Antibody variants against a Vibrio IS3 family transposase

An arginine on one of the target's helices was the most distinctive residue of this site, met in the starting model by acidic and aromatic side chains from both antibody chains. The target was an IS3 family transposase from Vibrio, possibly a single domain of it.

Target sequence: MKYEFIESYTGEYSISLMCRMLEVSRGGYYKWCHHTPSERSKRRERFEQLVMCTFAQYRARYGSVRITEELNEAGYACCVNYVADIMKEKGIRARNGKGFKYS

Starting antibody Fv: VH: EVQLVQSGAEVKKPGESLKISCKGSGYRVRYYWIGWVRQMPGKGLEWMGIIGMDDSLTRYSPSFQGQVTISADKSITTAYLQWSSLKASDTAMYYCARADYFKLLDYWGQGTLVTVSS VL: DIVMTQTPLSSPVTLGQPASISCRSSQSLVDNFGVSSLSWLQQRPGQPPRLLIYDASDRASGVPDRFSGSGAGTDFTLKISRVEAEDVGVYYCMQNLQLPLTFGGGTKVEIK

Predicted starting complex, target first:
């Protein structure tokens, strides 16, 4: 959880600052990056990055159903439930909040 | 431990229908797709199609489009491969495999041997 | 469709000696992350296929380090550093860049 948060915000905040605020060591974060204590793989991380990039590309307007549709159209084999759980874990939600007006 | 358990071997006659199954367990089955692969006796592997286990969105190989039906029952975490009228040329081993989000077939079922003979 | 070509068709090998299997794709397998979407499968006699290598060079869980994958783009190699009796079987490359998924024709590894 804390390490995944740090990784998701690299580039917005320094790794040192986030480690101090979350009360984790930098060494613990780098060990997590190189080993998967929660068994997180590079493949999973690339897919999570893809979900986050797609969410940002549409300016946070799309929920998990529409993001999944865009990814399936691009040739990825992903399911709405997985995309939704990634978005929940990353703390992102569609801004419109209305749901089904256009998605 | 990821497991894909397929239904048992089948001996059929030409013209009969058949539906074989693949049940996933040990992972969040509704996160993933399931692919079907044919292996004719003494031959290599042929991808038949994939199905999303949450929404039943299906993609077929052009070689199998219209020849088989792939379906899913997400309530029992099971994918199906179905023929309405079997041919002798359908005699083969049929595997299911889990597809991850980049379409890698990472875990495979034990296979279902289908024999179609008069 | 991406055509996958494997060589050799058969690789008889003395126990303890290396084996090398080649796979060539008709177009680049590099995805949007710069990763070659190529995997290697092992099928022992009478068994289902088993994932050995993914992303061209990454070993799947539980795969011994005598198996290594290399290559990028269109040319790929699976190496077994010291062949053991349990390595007998057919090895397939598979591309997962795009649908339809396609396999190489297979390479039979056997003990001579």
């Amino acid at each position: 959880m804390k390490y995944e948060f740090i990784e998701s915000y690299t580039g917005e905040y320094s790794i040192s600052l986030m480690c101090r605020m979350l009360e984790v060591s930098r060494g613990g974060y780098y060990k997590w990056c190189h080993h998967t204590p929660s068994e997180r793989s590079k493949r999973r991380e690339r897919f999570e990055q893809l979900v986050m990039c797609t969410f940002a590309q549409y300016r946070a307007r799309y929920g998990s159903v529409r993001i999944t549709e865009e990814l399936n159209e691009a040739g990825y084999a992903c399911c709405v439930n997985y995309v939704a759980d990634i978005m929940k874990e990353k703390g992102i939600r569609a801004r419109n909040g209305k749901g089904f007006k256009y998605s | 431990e990821v497991q894909l358990v397929q239904s048992g071997a089948e001996v059929k006659k030409p013209g009969e229908s058949l539906k074989i199954s693949c049940k996933g367990s040990g992972y969040r089955v509704r996160y993933y797709w399931i692919g079907w692969v044919r292996q004719m006796p003494g031959k290599g592997l042929e991808w038949m199609g994939i199905i999303g286990m949450d929404d039943s969105l299906t993609r077929y190989s052009p070689s199998f489009q219209g020849q088989v039906t792939i379906s899913a029952d997400k309530s029992i975490t099971t994918a199906y491969l179905q023929w309405s009228s079997l041919k002798a040329s359908d005699t083969a081993m049929y595997y299911c495999a889990r597809a991850d989000y980049f379409k890698l077939l990472d875990y495979w079922g034990q296979g279902t041997l289908v024999t179609v003979s008069s | 469709d991406i055509v996958m070509t494997q060589t050799p068709l058969s690789s008889p090998v003395t126990l303890g000696q290396p084996a090398s299997i080649s796979c060539r794709s008709s177009q680049s397998l590099v995805d949007n992350f710069g990763v070659s979407s190529l995997s290697w499968l092992q099928q022992r006699p009478g068994q289902p296929p088993r994932l050995l290598i993914y992303d061209a060079s990454d070993r799947a869980s539980g795969v011994p380090d005598r198996f290594s994958g290399s290559g990028a783009g269109t040319d790929f190699t699976l190496k077994i550093s010291r062949v053991e009796a349990e390595d007998v079987g057919v090895y397939y490359c598979m591309q997962n860049l795009q649908l339809p998924l396609t396999f190489g024709g297979g390479t039979k590894v056997e003990i001579k």

All structures were computed, and every effect on binding is a prediction drawn from them, not a measurement. Numbering runs sequentially along each chain. Antibody residues are marked heavy or light, and all others belong to the target.

The first mutant put threonine in place of heavy Arg30 and tyrosine in place of heavy Phe102, and the predicted effect on binding, judged against the starting design, was an improvement. In CDR-H1, the arginine had only brushed Cys79 and Asn81, whereas the short threonine hydrogen-bonded to Asn81. In CDR-H3, the tyrosine bonded to the backbone of Arg43 and Phe47 but gave up packing on Arg46. Nearby, light Phe33 reached Leu50, and heavy Tyr101 lost contacts with Arg43 and Arg44. The pair became the baseline, though this comparison could not divide the credit.

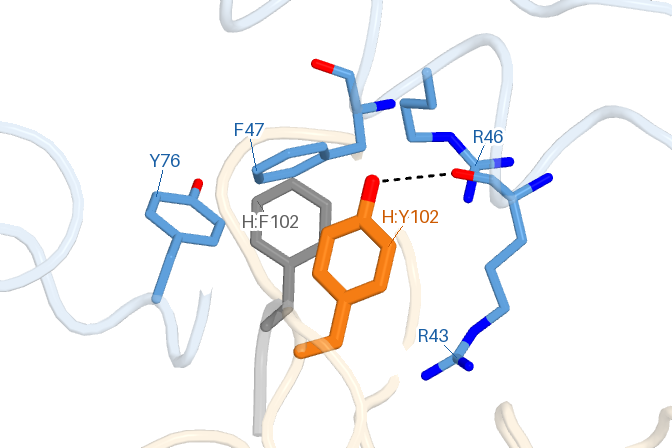
Tyrosine in place of heavy Phe102, with the old side chain gray, the new one orange, and target Arg43, Arg46, Phe47 and Tyr76 blue. Throughout, dashed lines are the polar contacts of just the one model drawn; the text follows the consensus of the predictions, so the two can differ.

With serine in place of heavy Gly52 and tyrosine in place of light Leu99, the next mutant was expected to come out ahead of the baseline. Heavy position 52, in CDR-H2, grazed Cys79 either way. In CDR-L3, the leucine had made no lasting contact, while the tyrosine lay against Gly75, whose lack of a side chain leaves backbone open to a flat ring. Heavy Arg59 also gained a hydrogen bond to the Asn72 backbone. Both mutations were carried forward.

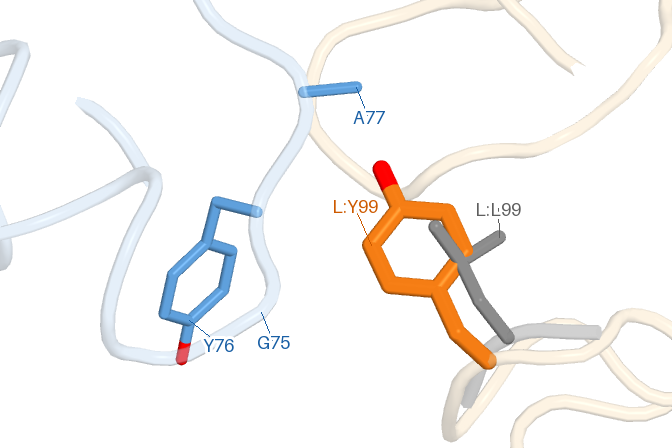
Tyrosine in place of light Leu99, with target Gly75, Tyr76 and Ala77.

Asparagine in place of heavy Tyr31, together with tyrosine in place of heavy Asp54, was a large predicted loss for binding. The asparagine bonded to Asn81 and still touched Tyr82, but lacked the old ring's packing and hydrogen bond with Asp85. In CDR-H2, the new tyrosine offered only packing where the aspartate had bonded to the Val80 and Asn81 backbone and the Asn81 side chain. Either loss of polar contacts could have been responsible, and the baseline stood.

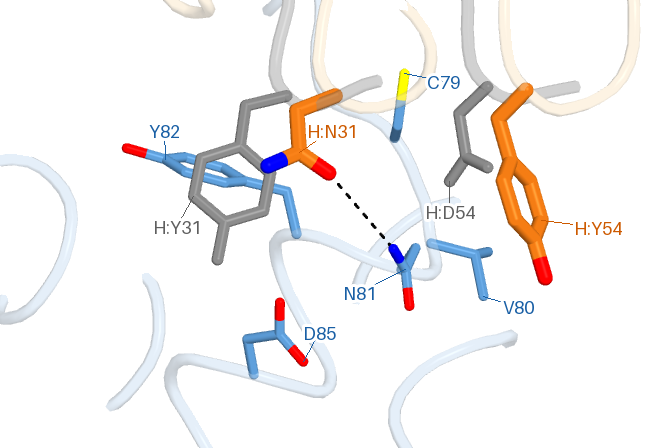
Tyrosine in place of heavy Asp54 and asparagine in place of heavy Tyr31, with target Cys79, Val80, Asn81, Tyr82 and Asp85.

Once tyrosine was present in place of light Phe33, the antibody's modelled hold on the target loosened. Both rings rested on Arg46 from CDR-L1, so the contacts did not explain the cost of the added hydroxyl. Phenylalanine stayed.

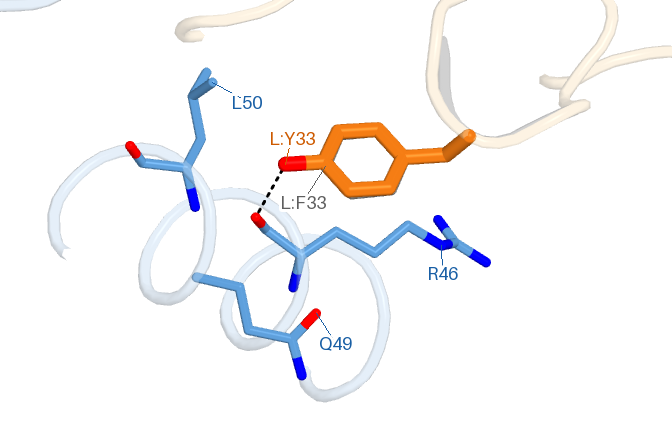
Tyrosine in place of light Phe33, with target Arg46, Gln49 and Leu50.

According to the prediction, the mutant with tyrosine in place of heavy Lys103 and tryptophan in place of light Val35 bound far worse than the baseline. The lysine had lain against Gly75 and bonded to its backbone, while the valine had just reached Arg46. The mutant could not be placed reliably on the target, so crowding by the larger rings was only a possible explanation. Neither mutation was kept.

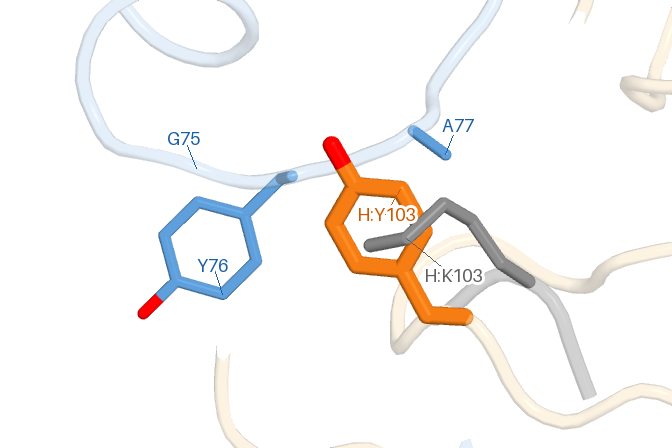
Tyrosine in place of heavy Lys103, with target Gly75, Tyr76 and Ala77.

Following a return to phenylalanine in place of heavy Tyr102, the target was predicted to be bound better than by the baseline. The ring surrendered its hydrogen bonds to the helix backbone, kept Arg43, Phe47 and Tyr76, and regained Arg46. Heavy Leu104 also picked up packing on Arg43, and light Asp55 a salt bridge to Arg46. Helical backbone groups usually have partners already, so the hydroxyl may have added little while disturbing the fit. This mutant became the baseline, and it suggested that heavy Thr30 had supplied the first mutant's gain.

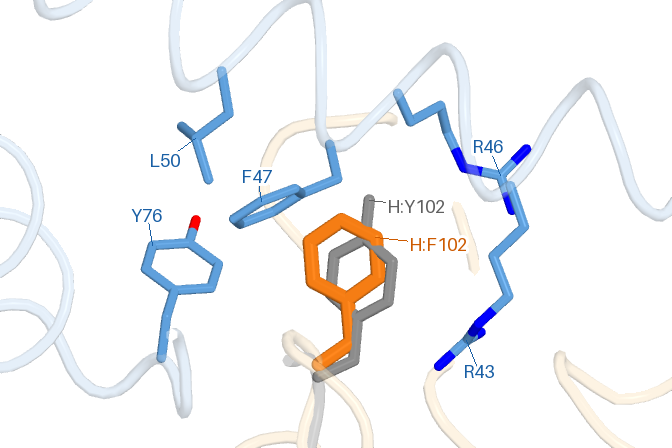
Phenylalanine in place of heavy Tyr102, with target Arg43, Arg46, Phe47, Leu50 and Tyr76.

The computed effect of lysine in place of heavy Thr30 and tyrosine in place of heavy Arg59 was a large reduction in binding. Like the original arginine at heavy position 30, lysine merely skimmed Cys79 and Asn81, without threonine's hydrogen bond. The tyrosine, in CDR-H2, preserved the bond to the Asn72 backbone but removed a positive charge. The contacts pointed toward the lysine without isolating it, and both mutations were dropped.

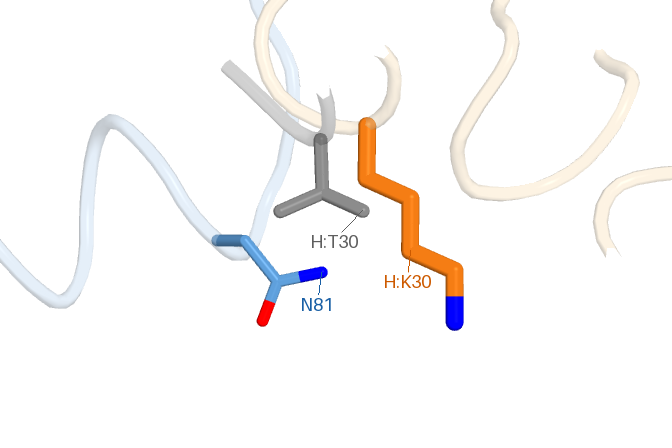
Lysine in place of heavy Thr30, with target Asn81.

Leucine in place of heavy Tyr32 was expected to come out far behind the baseline. The tyrosine had scarcely met Cys79, yet without it the model found no dependable binding arrangement. Direct contact did not account for this. The ring may instead have braced CDR-H1 so that its neighbours could reach the target, and it was retained.

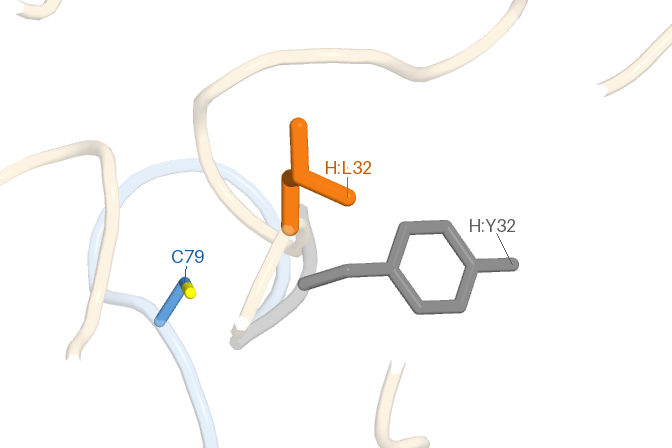
Leucine in place of heavy Tyr32, laid onto the baseline's pose, with target Cys79.

Isoleucine in place of heavy Thr30, combined with asparagine in place of heavy Asp54, was a substantial loss for modelled binding. Isoleucine touched Asn81 but had no hydroxyl to bond with it. The asparagine kept the packing and the bond to the Asn81 side chain, but lost those to the Val80 and Asn81 backbone. Backbone amides at the start of a helix often favor a carboxylate, which could explain why neither asparagine nor tyrosine reproduced these bonds. The two mutations were not separated, and neither went forward.

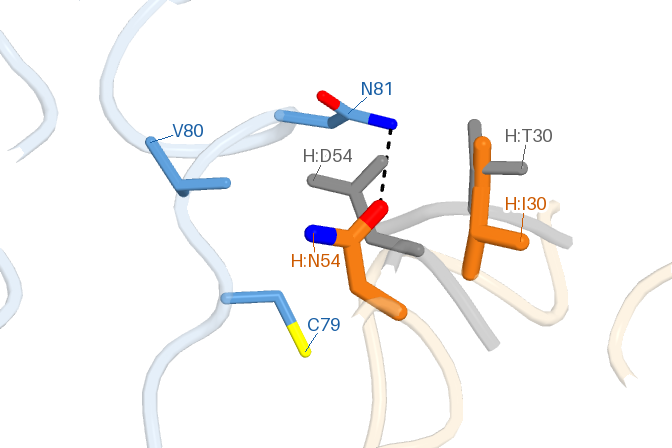
Asparagine in place of heavy Asp54 and isoleucine in place of heavy Thr30, with target Cys79, Val80 and Asn81.

With leucine in place of light Phe33, the antibody's predicted grip weakened. In this baseline the ring spanned Arg46, Gln49 and Leu50, whereas leucine reached only Arg46. New packing between heavy Trp33 and Cys78 did not compensate. Taken with the tyrosine result, this suggested a preference for a broad, wholly nonpolar ring, and the baseline was unchanged.

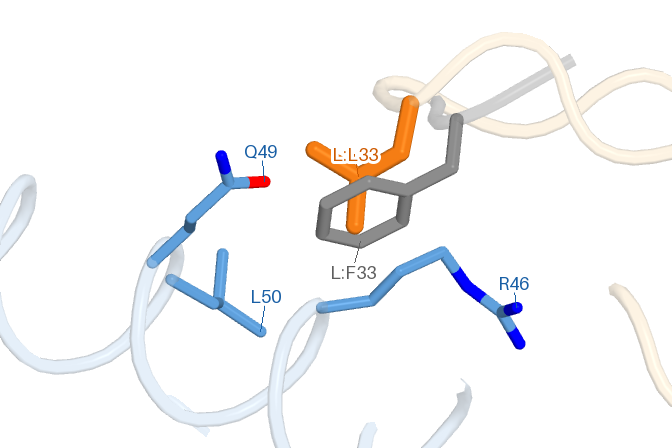
Leucine in place of light Phe33, with target Arg46, Gln49 and Leu50.

By the prediction, the mutant carrying valine in place of heavy Trp33 bound worse than the baseline. Valine still sat against Ala77, but the hydrogen bonds to the Ala77 and Cys78 backbone disappeared. This target loop seemed to suit tryptophan's reach and hydrogen-bonding ability, which a small aliphatic side chain lacks. Tryptophan remained in CDR-H1.

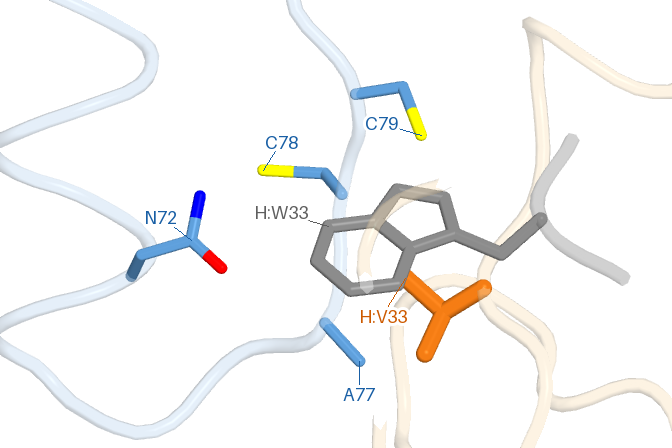
Valine in place of heavy Trp33, with target Asn72, Ala77, Cys78 and Cys79.

After methionine was put in place of heavy Tyr31 and tyrosine in place of heavy Arg59, the target was predicted to be bound far less well than by the baseline. The old tyrosine had covered Asn81, Tyr82 and Asp85 and bonded to the last, while the arginine had bonded to the Asn72 backbone. The mutant's placement was too uncertain to read new contacts from. Both positions had featured in earlier losing pairs, so neither could be singled out, and the pair was set aside.

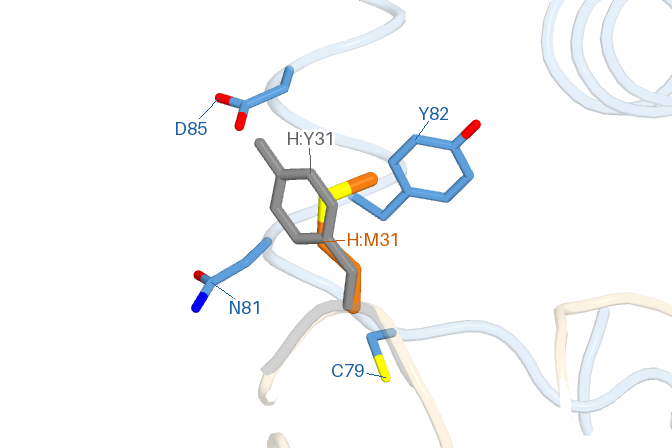
Methionine in place of heavy Tyr31, laid onto the baseline's pose, with target Cys79, Asn81, Tyr82 and Asp85.

Isoleucine in place of light Tyr99 was expected to fall behind the baseline. Like the original leucine, it made no consistent target contact, and the packing on Gly75 was gone. Elsewhere, heavy Arg28 gained a salt bridge to Asp85 as heavy Tyr31 lost its packing there. Light Tyr99 stayed, and this single mutation supported the idea that its ring had contributed to the second mutant's gain.

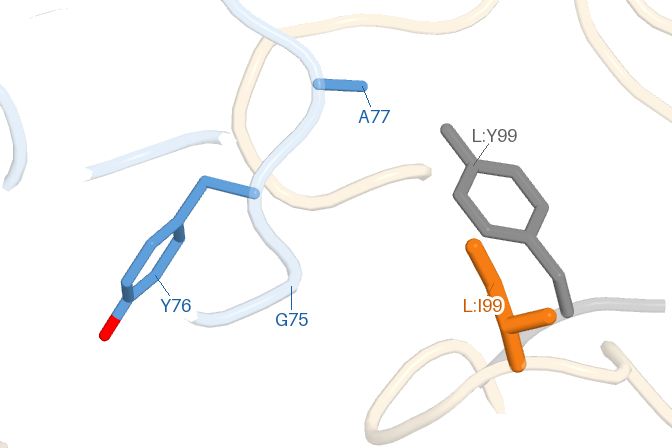
Isoleucine in place of light Tyr99, with target Gly75, Tyr76 and Ala77.

Glycine in place of light Ser61 was roughly binding-neutral in the model. Neither residue engaged the target steadily from this part of CDR-L2, which probably explained the indifference. The baseline kept serine.

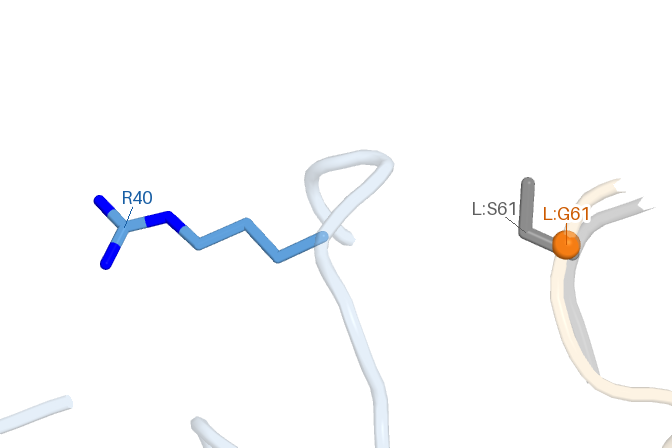
Glycine in place of light Ser61, with target Arg40.

With methionine in place of heavy Tyr32, the antibody's computed hold loosened greatly, and the mutation was not kept. As with leucine, a residue that hardly touched Cys79 had been replaced, and no trustworthy pose emerged. That neither a branched nor a flexible hydrophobic side chain could substitute strengthened the inference that this tyrosine supported the loop.

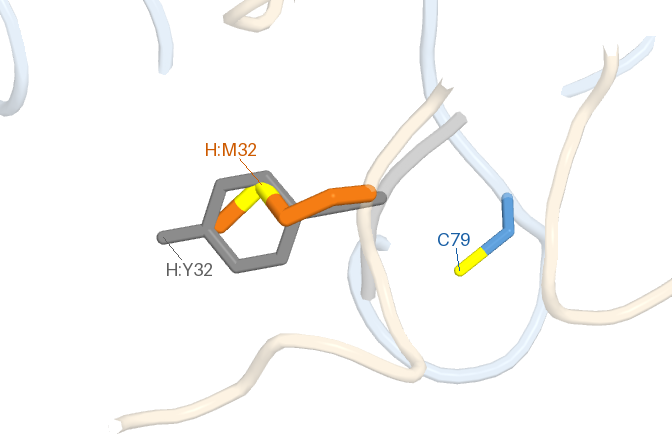
Methionine in place of heavy Tyr32, with target Cys79.

The best design overall was the sixth mutant, which differed from the start by threonine in place of heavy Arg30, serine in place of heavy Gly52 and tyrosine in place of light Leu99. It was predicted to bind far better than the starting design, with moderate confidence in the modelled interface.

Final antibody Fv: VH: EVQLVQSGAEVKKPGESLKISCKGSGYRVTYYWIGWVRQMPGKGLEWMGIISMDDSLTRYSPSFQGQVTISADKSITTAYLQWSSLKASDTAMYYCARADYFKLLDYWGQGTLVTVSS VL: DIVMTQTPLSSPVTLGQPASISCRSSQSLVDNFGVSSLSWLQQRPGQPPRLLIYDASDRASGVPDRFSGSGAGTDFTLKISRVEAEDVGVYYCMQNLQYPLTFGGGTKVEIK

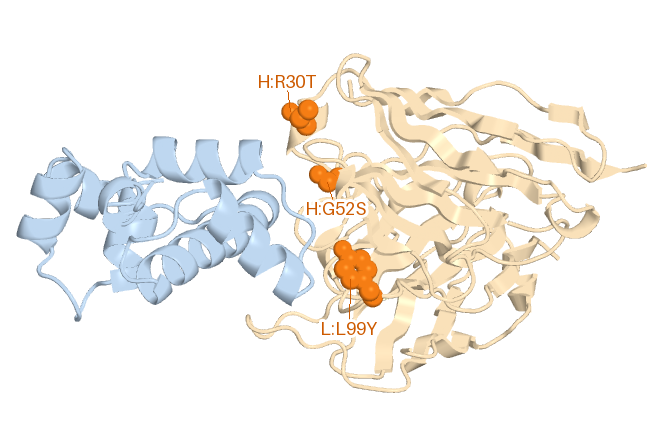
The whole final complex, with the target pale blue, the antibody pale orange, and side chains that differ from the start as orange spheres.

Around Arg43, Arg46 and Phe47, the predictions favored aromatic packing flanked by acids. Phenylalanine was preferred to tyrosine at heavy position 102, and to both tyrosine and leucine at light position 33. Heavy Tyr101 added packing, and heavy Asp100 and light Asp55 supplied salt bridges, although none of these was varied. Light Asp58, close to the like charge of Glu39, also went untested.

Along the loop from Gly75 to Cys79, the models favored large rings against the backbone, namely light Tyr99 and heavy Trp33, with heavy Lys103 bonding alongside. Around Asn81 and Asp85, they favored well-placed hydrogen-bonding groups from heavy Thr30, heavy Asp54 and heavy Tyr31, though that evidence came from paired mutations. They weighed against trading interface rings for aliphatic side chains, adding bulk at heavy position 103 and light position 35 together, and treating heavy Tyr32 as dispensable because it made so little contact.